Interviewer: The target is the phosphocarrier protein HPr from Nonomuraea cavernae: MWGMSCSDGIKSGFRHGSGWSGPAHEEDRMPERKVTVVAEVGLHARPAATFVRAATKAPMDVTVAKVPGGDPINAKSILQILALDVRQDETIVIKAEGKGADEVLDELAKIAGSP

The starting nanobody, numbered sequentially along its chain, is: QVQLQESGGGLVQAGGSLRLSCAASGRTDGIYVMAWFRQTPGKEREFVAAIDLDSGEALYADSVKGRLTISRGNAKNTVSLQMNVLKPDDTAVYYCAAVRRTPSSMNIYWGQGTQVTVSS

Here is the predicted structure of the unmutated complex.
Amino acid sequence: MWGMSCSDGIKSGFRHGSGWSGPAHEEDRMPERKVTVVAEVGLHARPAATFVRAATKAPMDVTVAKVPGGDPINAKSILQILALDVRQDETIVIKAEGKGADEVLDELAKIAGSP
Amino acid sequence: QVQLQESGGGLVQAGGSLRLSCAASGRTDGIYVMAWFRQTPGKEREFVAAIDLDSGEALYADSVKGRLTISRGNAKNTVSLQMNVLKPDDTAVYYCAAVRRTPSSMNIYWGQGTQVTVSS
């Protein structure tokens, strides 16, 4: 016979006891931006050069991947950006972390999403 | 201004080979990456291969790995694309690109293209 005061399966309880996990720290803080490339030329030619130049000024590592399922590449490398071959209407995810990452990501997303 | 001159295109049977070349002239100081793209009518230009001219590191589109090889040429700011085991799907205009970097700018320059036609 089960008493509702036990918290063994269904329960109950406000007795999660003091077992708390501490806050999930650094592992959960990877800011990102998803951007659909709308320019007819894709992320080639002038948009690619503009993007890489802006990424190179960033003080932290920055990665780009195609969505879905693409492997991340170094956003500061024009070689890797060209090889990623982002075309019109494809979506990319840009990732960075650390102080100033949100500002870097906002700028890069604006460049990549410009017509 | 950078100018790019492609050569080596033509007609070849499926399974055959071609070698494309590209030379940059003009304001070539600061060129550090060169690449090949291709385009068929009605489609977007697509990446084929790129090479870092200082290190020789090369990257390839998956559709061409093992068949096409980008190499630095003997002359400064030149590259070639060795194309083996060609397929009808490789038929396209092939464009050379060069990336020039200075302390204040980065620009990509394009050639006029060379036609490659692979017949069955």
């Amino acid at each position: 016979m089960w008493g509702m005061s036990c918290s063994d399966g269904i329960k109950s309880g406000f007795r999660h006891g003091s077992g708390w996990s501490g806050p999930a720290h650094e592992e959960d803080r990877m800011p990102e931006r998803k951007v659909t490339v709308v320019a007819e030329v894709g992320l080639h030619a002038r948009p690619a050069a503009t993007f890489v130049r802006a990424a190179t000024k960033a003080p932290m590592d920055v990665t780009v991947a195609k969505v879905p399922g693409g492997d991340p590449i170094n956003a500061k490398s024009i070689l890797q950006i060209l090889a990623l071959d982002v075309r019109q209407d494809e979506t990319i995810v840009i990732k960075a972390e650390g102080k100033g990452a949100d500002e870097v990501l906002d700028e890069l997303a604006k460049i990549a999403g410009s017509p | 201004q950078v100018q790019l001159q492609e050569s080596g295109g033509g007609l070849v049977q499926a399974g055959g080979s071609l070698r494309l070349s590209c030379a940059a002239s003009g304001r070539t100081d600061g060129i550090y990456v060169m690449a090949w793209f291709r385009q068929t009518p009605g489609k977007e230009r697509e990446f084929v291969a790129a090479i870092d001219l200082d290190s020789g590191e090369a990257l390839y589109a998956d559709s061409v790995k093992g068949r096409l090889t980008i190499s630095r040429g003997n002359a400064k700011n030149t590259v070639s694309l060795q194309m083996n085991v060609l397929k009808p799907d490789d038929t396209a205009v092939y464009y050379c690109a060069a990336v020039r970097r200075t302390p204040s700018s980065m620009n990509i320059y394009w050639g006029q293209g060379t036609q490659v036609t692979v017949s069955s």

Designer: All the structures and binding effects we discuss come from calculation, with none measured.

Interviewer: The first step is M106→F, in the binder's CDR3. What happens?

Designer: It comes out far behind the starting design in the prediction. The methionine lies against the target's helical residues A49 and V52, whereas the phenylalanine variant cannot be placed reliably on the target. A rigid ring may fit poorly where a flexible chain can settle.

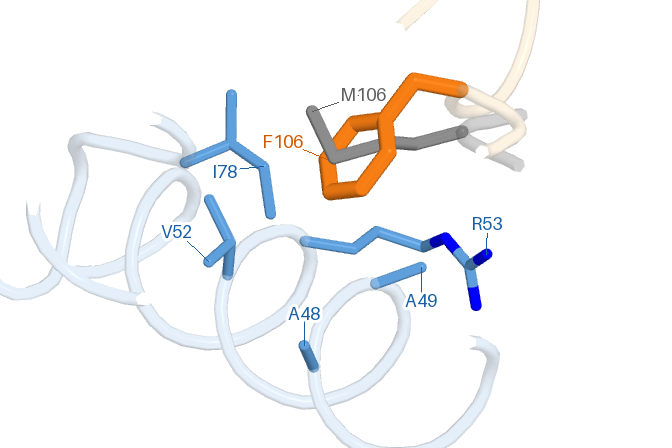
M106→F near the target's A49, V52 and I78, with the old side chain gray, the new one orange and target residues blue. The close-ups each come from a single predicted structure, whose polar contacts are dashed; only those that persist from model to model count as bonds in the text.

Interviewer: What about S104→G/M106→Q, both in CDR3?

Designer: That pair falls behind in the prediction. The binder's S104 makes a backbone hydrogen bond to the target's R53, and M106 covers A49 and V52; after the change, the binding position is uncertain. Polar glutamine may suit that hydrophobic patch poorly, and glycine may loosen the loop, but their effects can't be separated here.

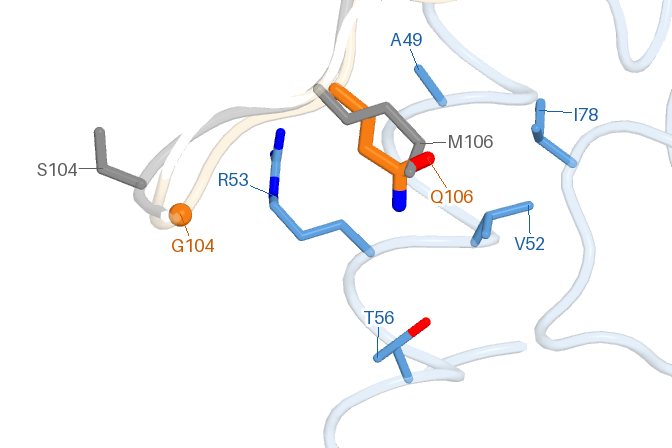
S104→G/M106→Q with the target's A49, V52 and R53.

Interviewer: And Y32→F, in CDR1?

Designer: The prediction puts it far behind. The tyrosine rests on the target's I78, and without its hydroxyl the model finds no dependable binding position. Phenylalanine should suit an isoleucine neighbor too, so that contact doesn't explain the drop.

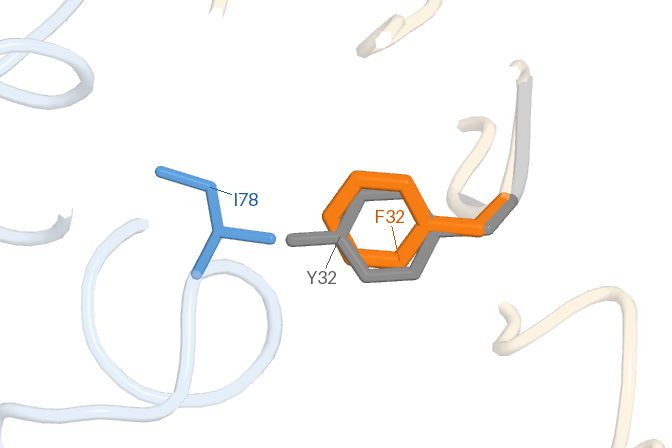
Y32→F beside the target's I78, with the variant laid onto the earlier design's pose.

Interviewer: How does S105→E, in CDR3, fare?

Designer: It comes out far ahead in the prediction and becomes the baseline. Serine and glutamate both merely graze the target's R53, but the binder's M106 gains contact with the target's I78, and framework W110 with the target's H44. A negative charge near arginine may help seat the loop, though no salt bridge appears.

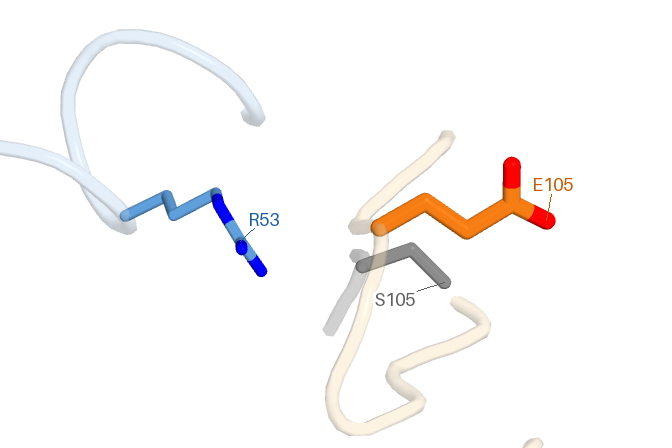
S105→E beside the target's R53.

Interviewer: What does N107→S do in the same loop?

Designer: It comes out level in the prediction, so the baseline stays. Either neutral, polar side chain only brushes the target's A49, leaving little to gain or lose.

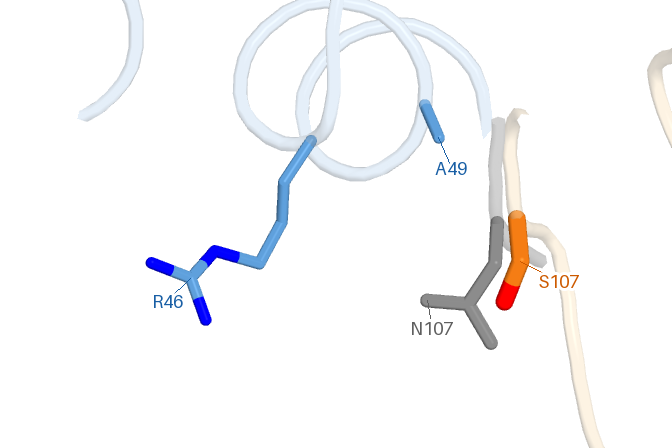
N107→S near the target's R46 and A49.

Interviewer: And V33→A, in CDR1?

Designer: The prediction shows little change, and valine stays. It sits against the target's I78, while the shorter alanine just skims I78 and L79. The binder's E57 also loses the target's L79, while W110 gains the target's A45, so the shifts may offset each other.

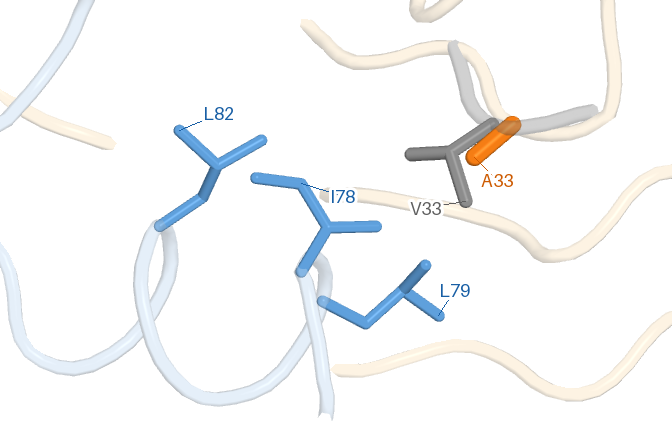
V33→A with the target's I78, L79 and L82.

Interviewer: Next is L59→M/N107→D, in CDR2 and CDR3.

Designer: This comes out ahead in the prediction, and both mutations join the baseline. Methionine covers the same helical target residues as leucine: L79, Q80 and A83. At binder position 107, a glancing contact with the target's A49 gives way to a salt bridge with its R46. That charge pairing is a plausible reason for the gain, but neither mutation is tested alone.

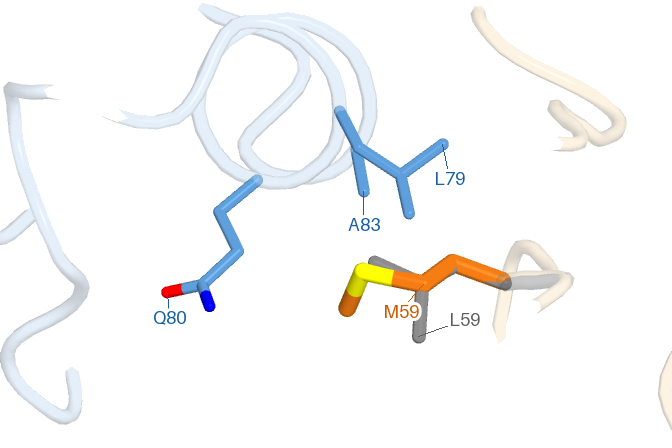
L59→M beside the target's L79, Q80 and A83.

Interviewer: What about I108→W, in CDR3?

Designer: It also moves ahead in the prediction and is carried forward. Isoleucine contacts the target's A45 and A49; tryptophan spans A45 and L82, probably filling that hydrophobic surface more fully.

The binder's framework adjusts too. F47 gains the target's H44, F37 loses its L82, and E44 loses a hydrogen bond to the backbone of its Q88. The binder's E46 no longer sits close to the target's D85, which may relieve repulsion between two acids.

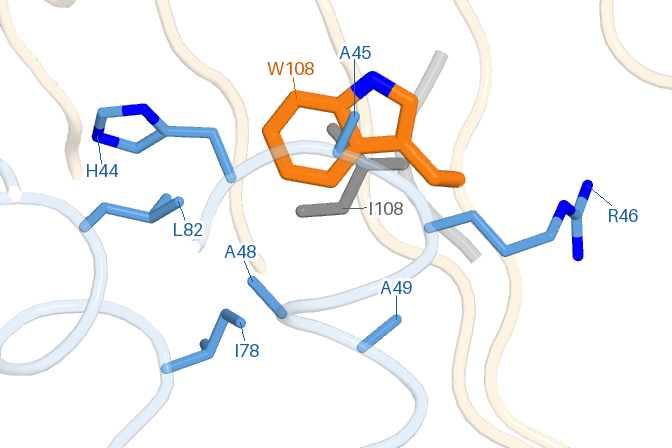
I108→W among the target's H44, A45, A49 and L82.

Interviewer: How about D52→E/S104→A, in CDR2 and CDR3?

Designer: The predicted result is a tie, and neither is kept. Both acids at binder position 52 have only marginal contact with the target's L79. Alanine retains serine's hydrogen bond to the target's R53, which makes sense because a backbone bond needs no side-chain hydroxyl.

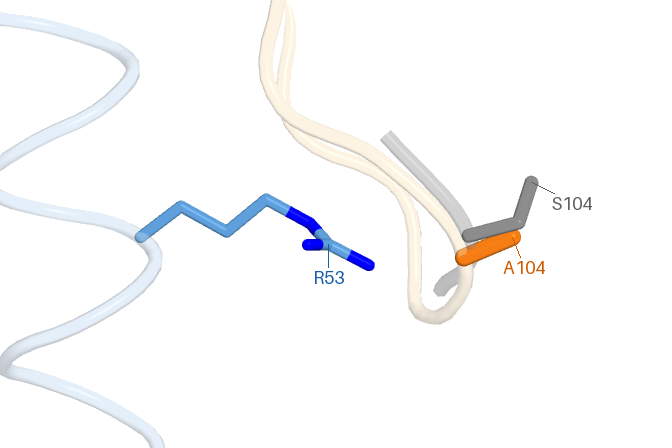
S104→A beside the target's R53.

Interviewer: And I51→Y, in CDR2?

Designer: It comes out even in the prediction, so isoleucine remains. Tyrosine, despite its size, hardly reaches the target's L79 any more than isoleucine does. The binder's neighboring D52 does settle against L79, without evident benefit.

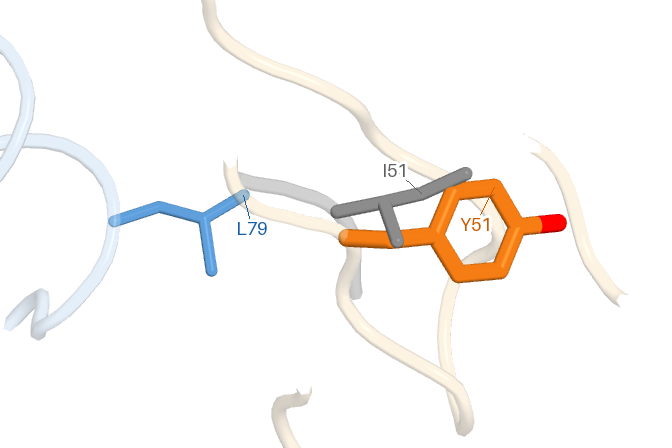
I51→Y near the target's L79.

Interviewer: Back in CDR3, what does S104→D/M106→L do?

Designer: The prediction has it neither ahead nor behind, and the baseline holds. Aspartate keeps the backbone bond to the target's R53. Methionine by now contacts the target's V52, R53 and I78, and leucine trades I78 for A49. The binder's V33 loses the target's L79, and D107 loses its salt bridge to the target's R46. Another aliphatic side chain seems acceptable at 106, at least in this pairing.

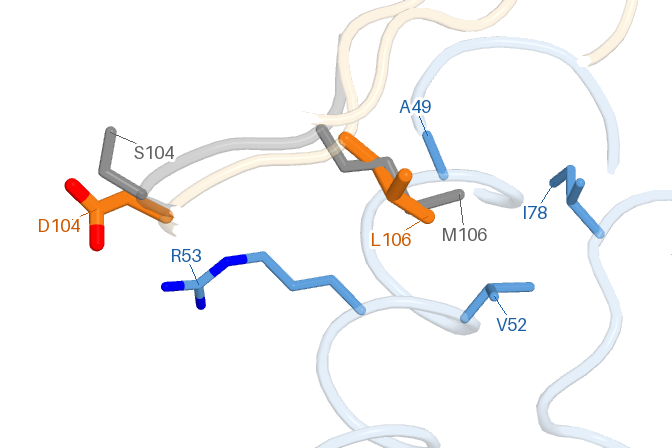
S104→D/M106→L with the target's A49, V52, R53 and I78.

Interviewer: What about Y32→F/S104→G on this baseline?

Designer: It runs level in the prediction and isn't adopted. Phenylalanine holds the target's I78 as tyrosine does. Glycine loses the backbone bond to the target's R53, but the binder's E105 forms a salt bridge there. The binder's M106 shifts from the target's I78 to A49, and V33 loses the target's L79.

Y32→F alone falls far behind on the starting design, so its effect depends on context. Perhaps the improved interface tolerates more, though the accompanying glycine could also matter.

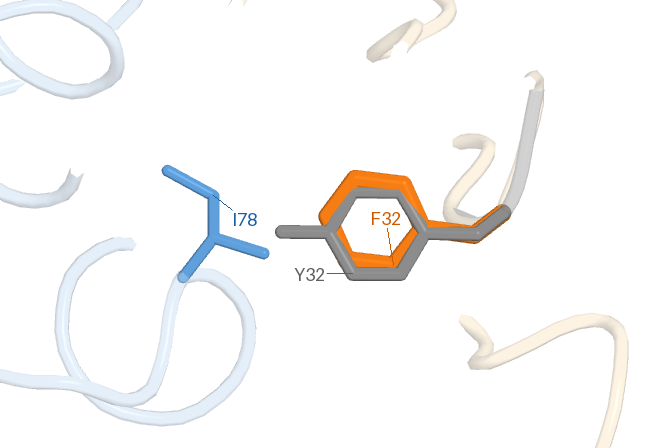
Y32→F beside the target's I78.

Interviewer: And E105→D, in CDR3?

Designer: Predicted binding is about the same, so glutamate stays. Aspartate turns a faint contact with the target's R53 into a salt bridge, and the binder's E44 comes against the target's E40. Either acid seems to serve, and an added salt bridge need not bring an advantage.

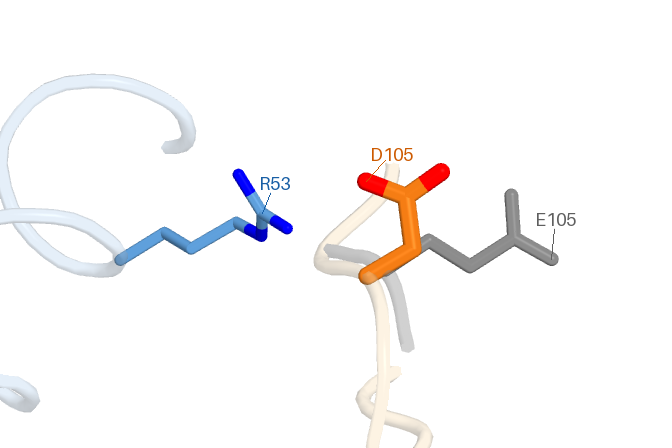
E105→D beside the target's R53.

Interviewer: How does A50→M, in CDR2, fare?

Designer: It lands far behind in the prediction. Alanine lightly touches the target's L79 and L82, and with methionine the complex has no reliable arrangement. There is probably too little room for a long side chain, even a hydrophobic one.

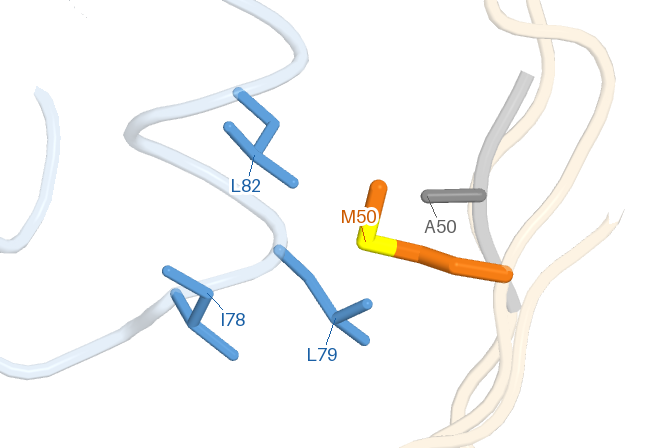
A50→M with the target's I78, L79 and L82.

Interviewer: And V99→F, in CDR3?

Designer: This one trails far behind in the prediction. Valine only skims the target's I78 in this baseline, while phenylalanine presses against A49 and I78, and the binder's M106 gains a backbone bond to the target's R53.

But the binder's F37, F47 and M59 lose the target's H44, A83 and Q80, respectively, and the binder's E44 ends up against the like-charged E40 of the target. The ring seems to win local contact by displacing the rest of the binding face.

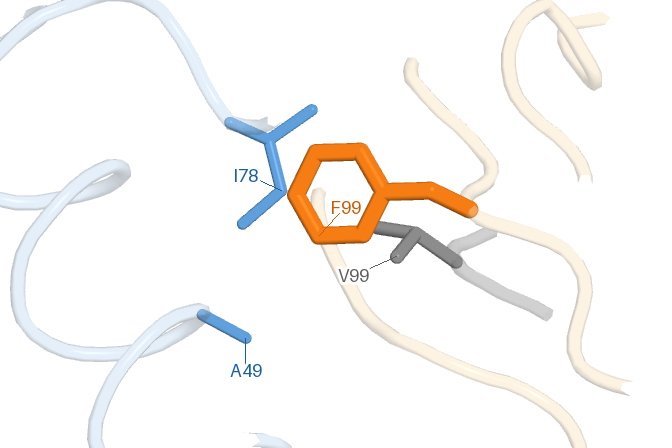
V99→F beside the target's A49 and I78.

Interviewer: What about P103→L/S104→G, in CDR3?

Designer: The prediction barely moves, and neither mutation is kept. Proline grazes the target's R53, and leucine makes no lasting contact. Glycine preserves the backbone bond to R53 this time, although the binder's M106 loses the target's I78. These two side chains appear to contribute little.

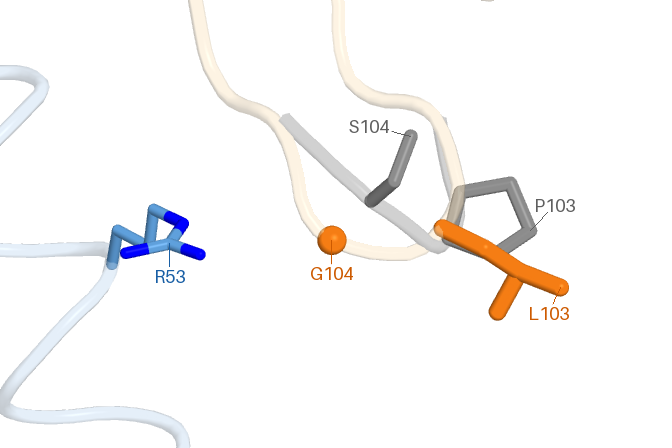
P103→L/S104→G near the target's R53.

Interviewer: And E105→G/W108→I, in the same loop?

Designer: That comes out far behind in the prediction. Glycine stays at the fringe of the target's R53 but has no charge. Isoleucine contacts the target's A49 and I78 in place of tryptophan's A45 and L82.

The binder's S104 loses its bond to R53, and M106 swaps packing against R53 for a backbone bond. The binder's F47 loses the target's H44, while F37 and V99 gain the target's L82 and I78. Both mutations remove features that helped earlier, so both may contribute.

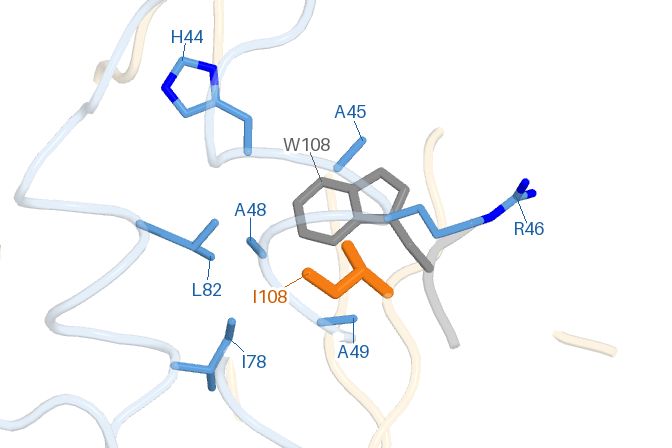
W108→I among the target's A45, A49, I78 and L82.

Interviewer: What does S104→E do?

Designer: It draws level in the prediction, leaving the baseline unchanged. The backbone bond to the target's R53 persists, and the binder's M106 adds contact with the target's A49. A further acid near that arginine brings no apparent benefit.

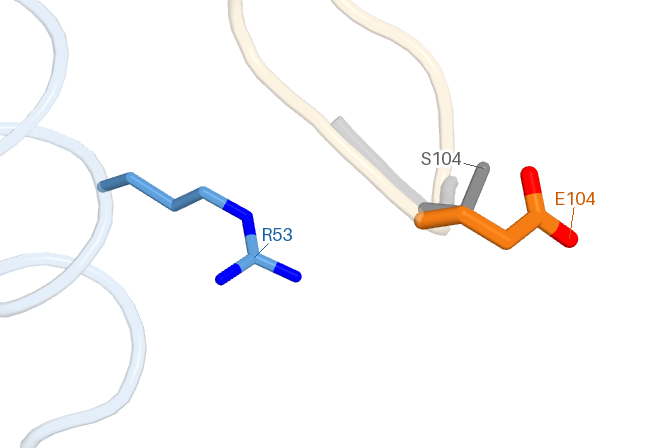
S104→E beside the target's R53.

Interviewer: Which design is best overall?

Designer: The one carrying L59→M/S105→E/N107→D/I108→W, which comes out far ahead of the start in the prediction, with a confidently modelled interface: QVQLQESGGGLVQAGGSLRLSCAASGRTDGIYVMAWFRQTPGKEREFVAAIDLDSGEAMYADSVKGRLTISRGNAKNTVSLQMNVLKPDDTAVYYCAAVRRTPSEMDWYWGQGTQVTVSS

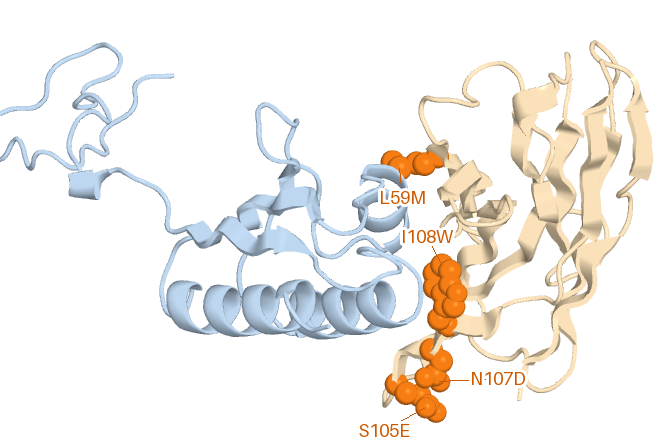
The whole final complex, with the target pale blue, the binder pale orange and the side chains that differ from the start as orange spheres.

Interviewer: So what does this target want from a binder?

Designer: The predictions favor hydrophobic cover for its helical surface, with acids near its arginines. The binder's Y32, V33, F47 and M59 cover the target's stretch from I78 to A83, and F37 and F47 meet the target's H44. Binder position 108 favors tryptophan across the target's A45 and L82, while 106 suits methionine, or perhaps leucine, against the target's V52 and R53.

For charge, they favor glutamate or aspartate at binder position 105, near the target's R53. The binder's D107 and E46 pair with the target's R46 and R87, though neither bridge is tested on its own. Binder position 104 contributes through its backbone and accepts varied side chains.

The predictions argue against bulk at binder positions 50 and 99, against phenylalanine and possibly glutamine at 106, and against giving up the acid at 105 together with the tryptophan at 108.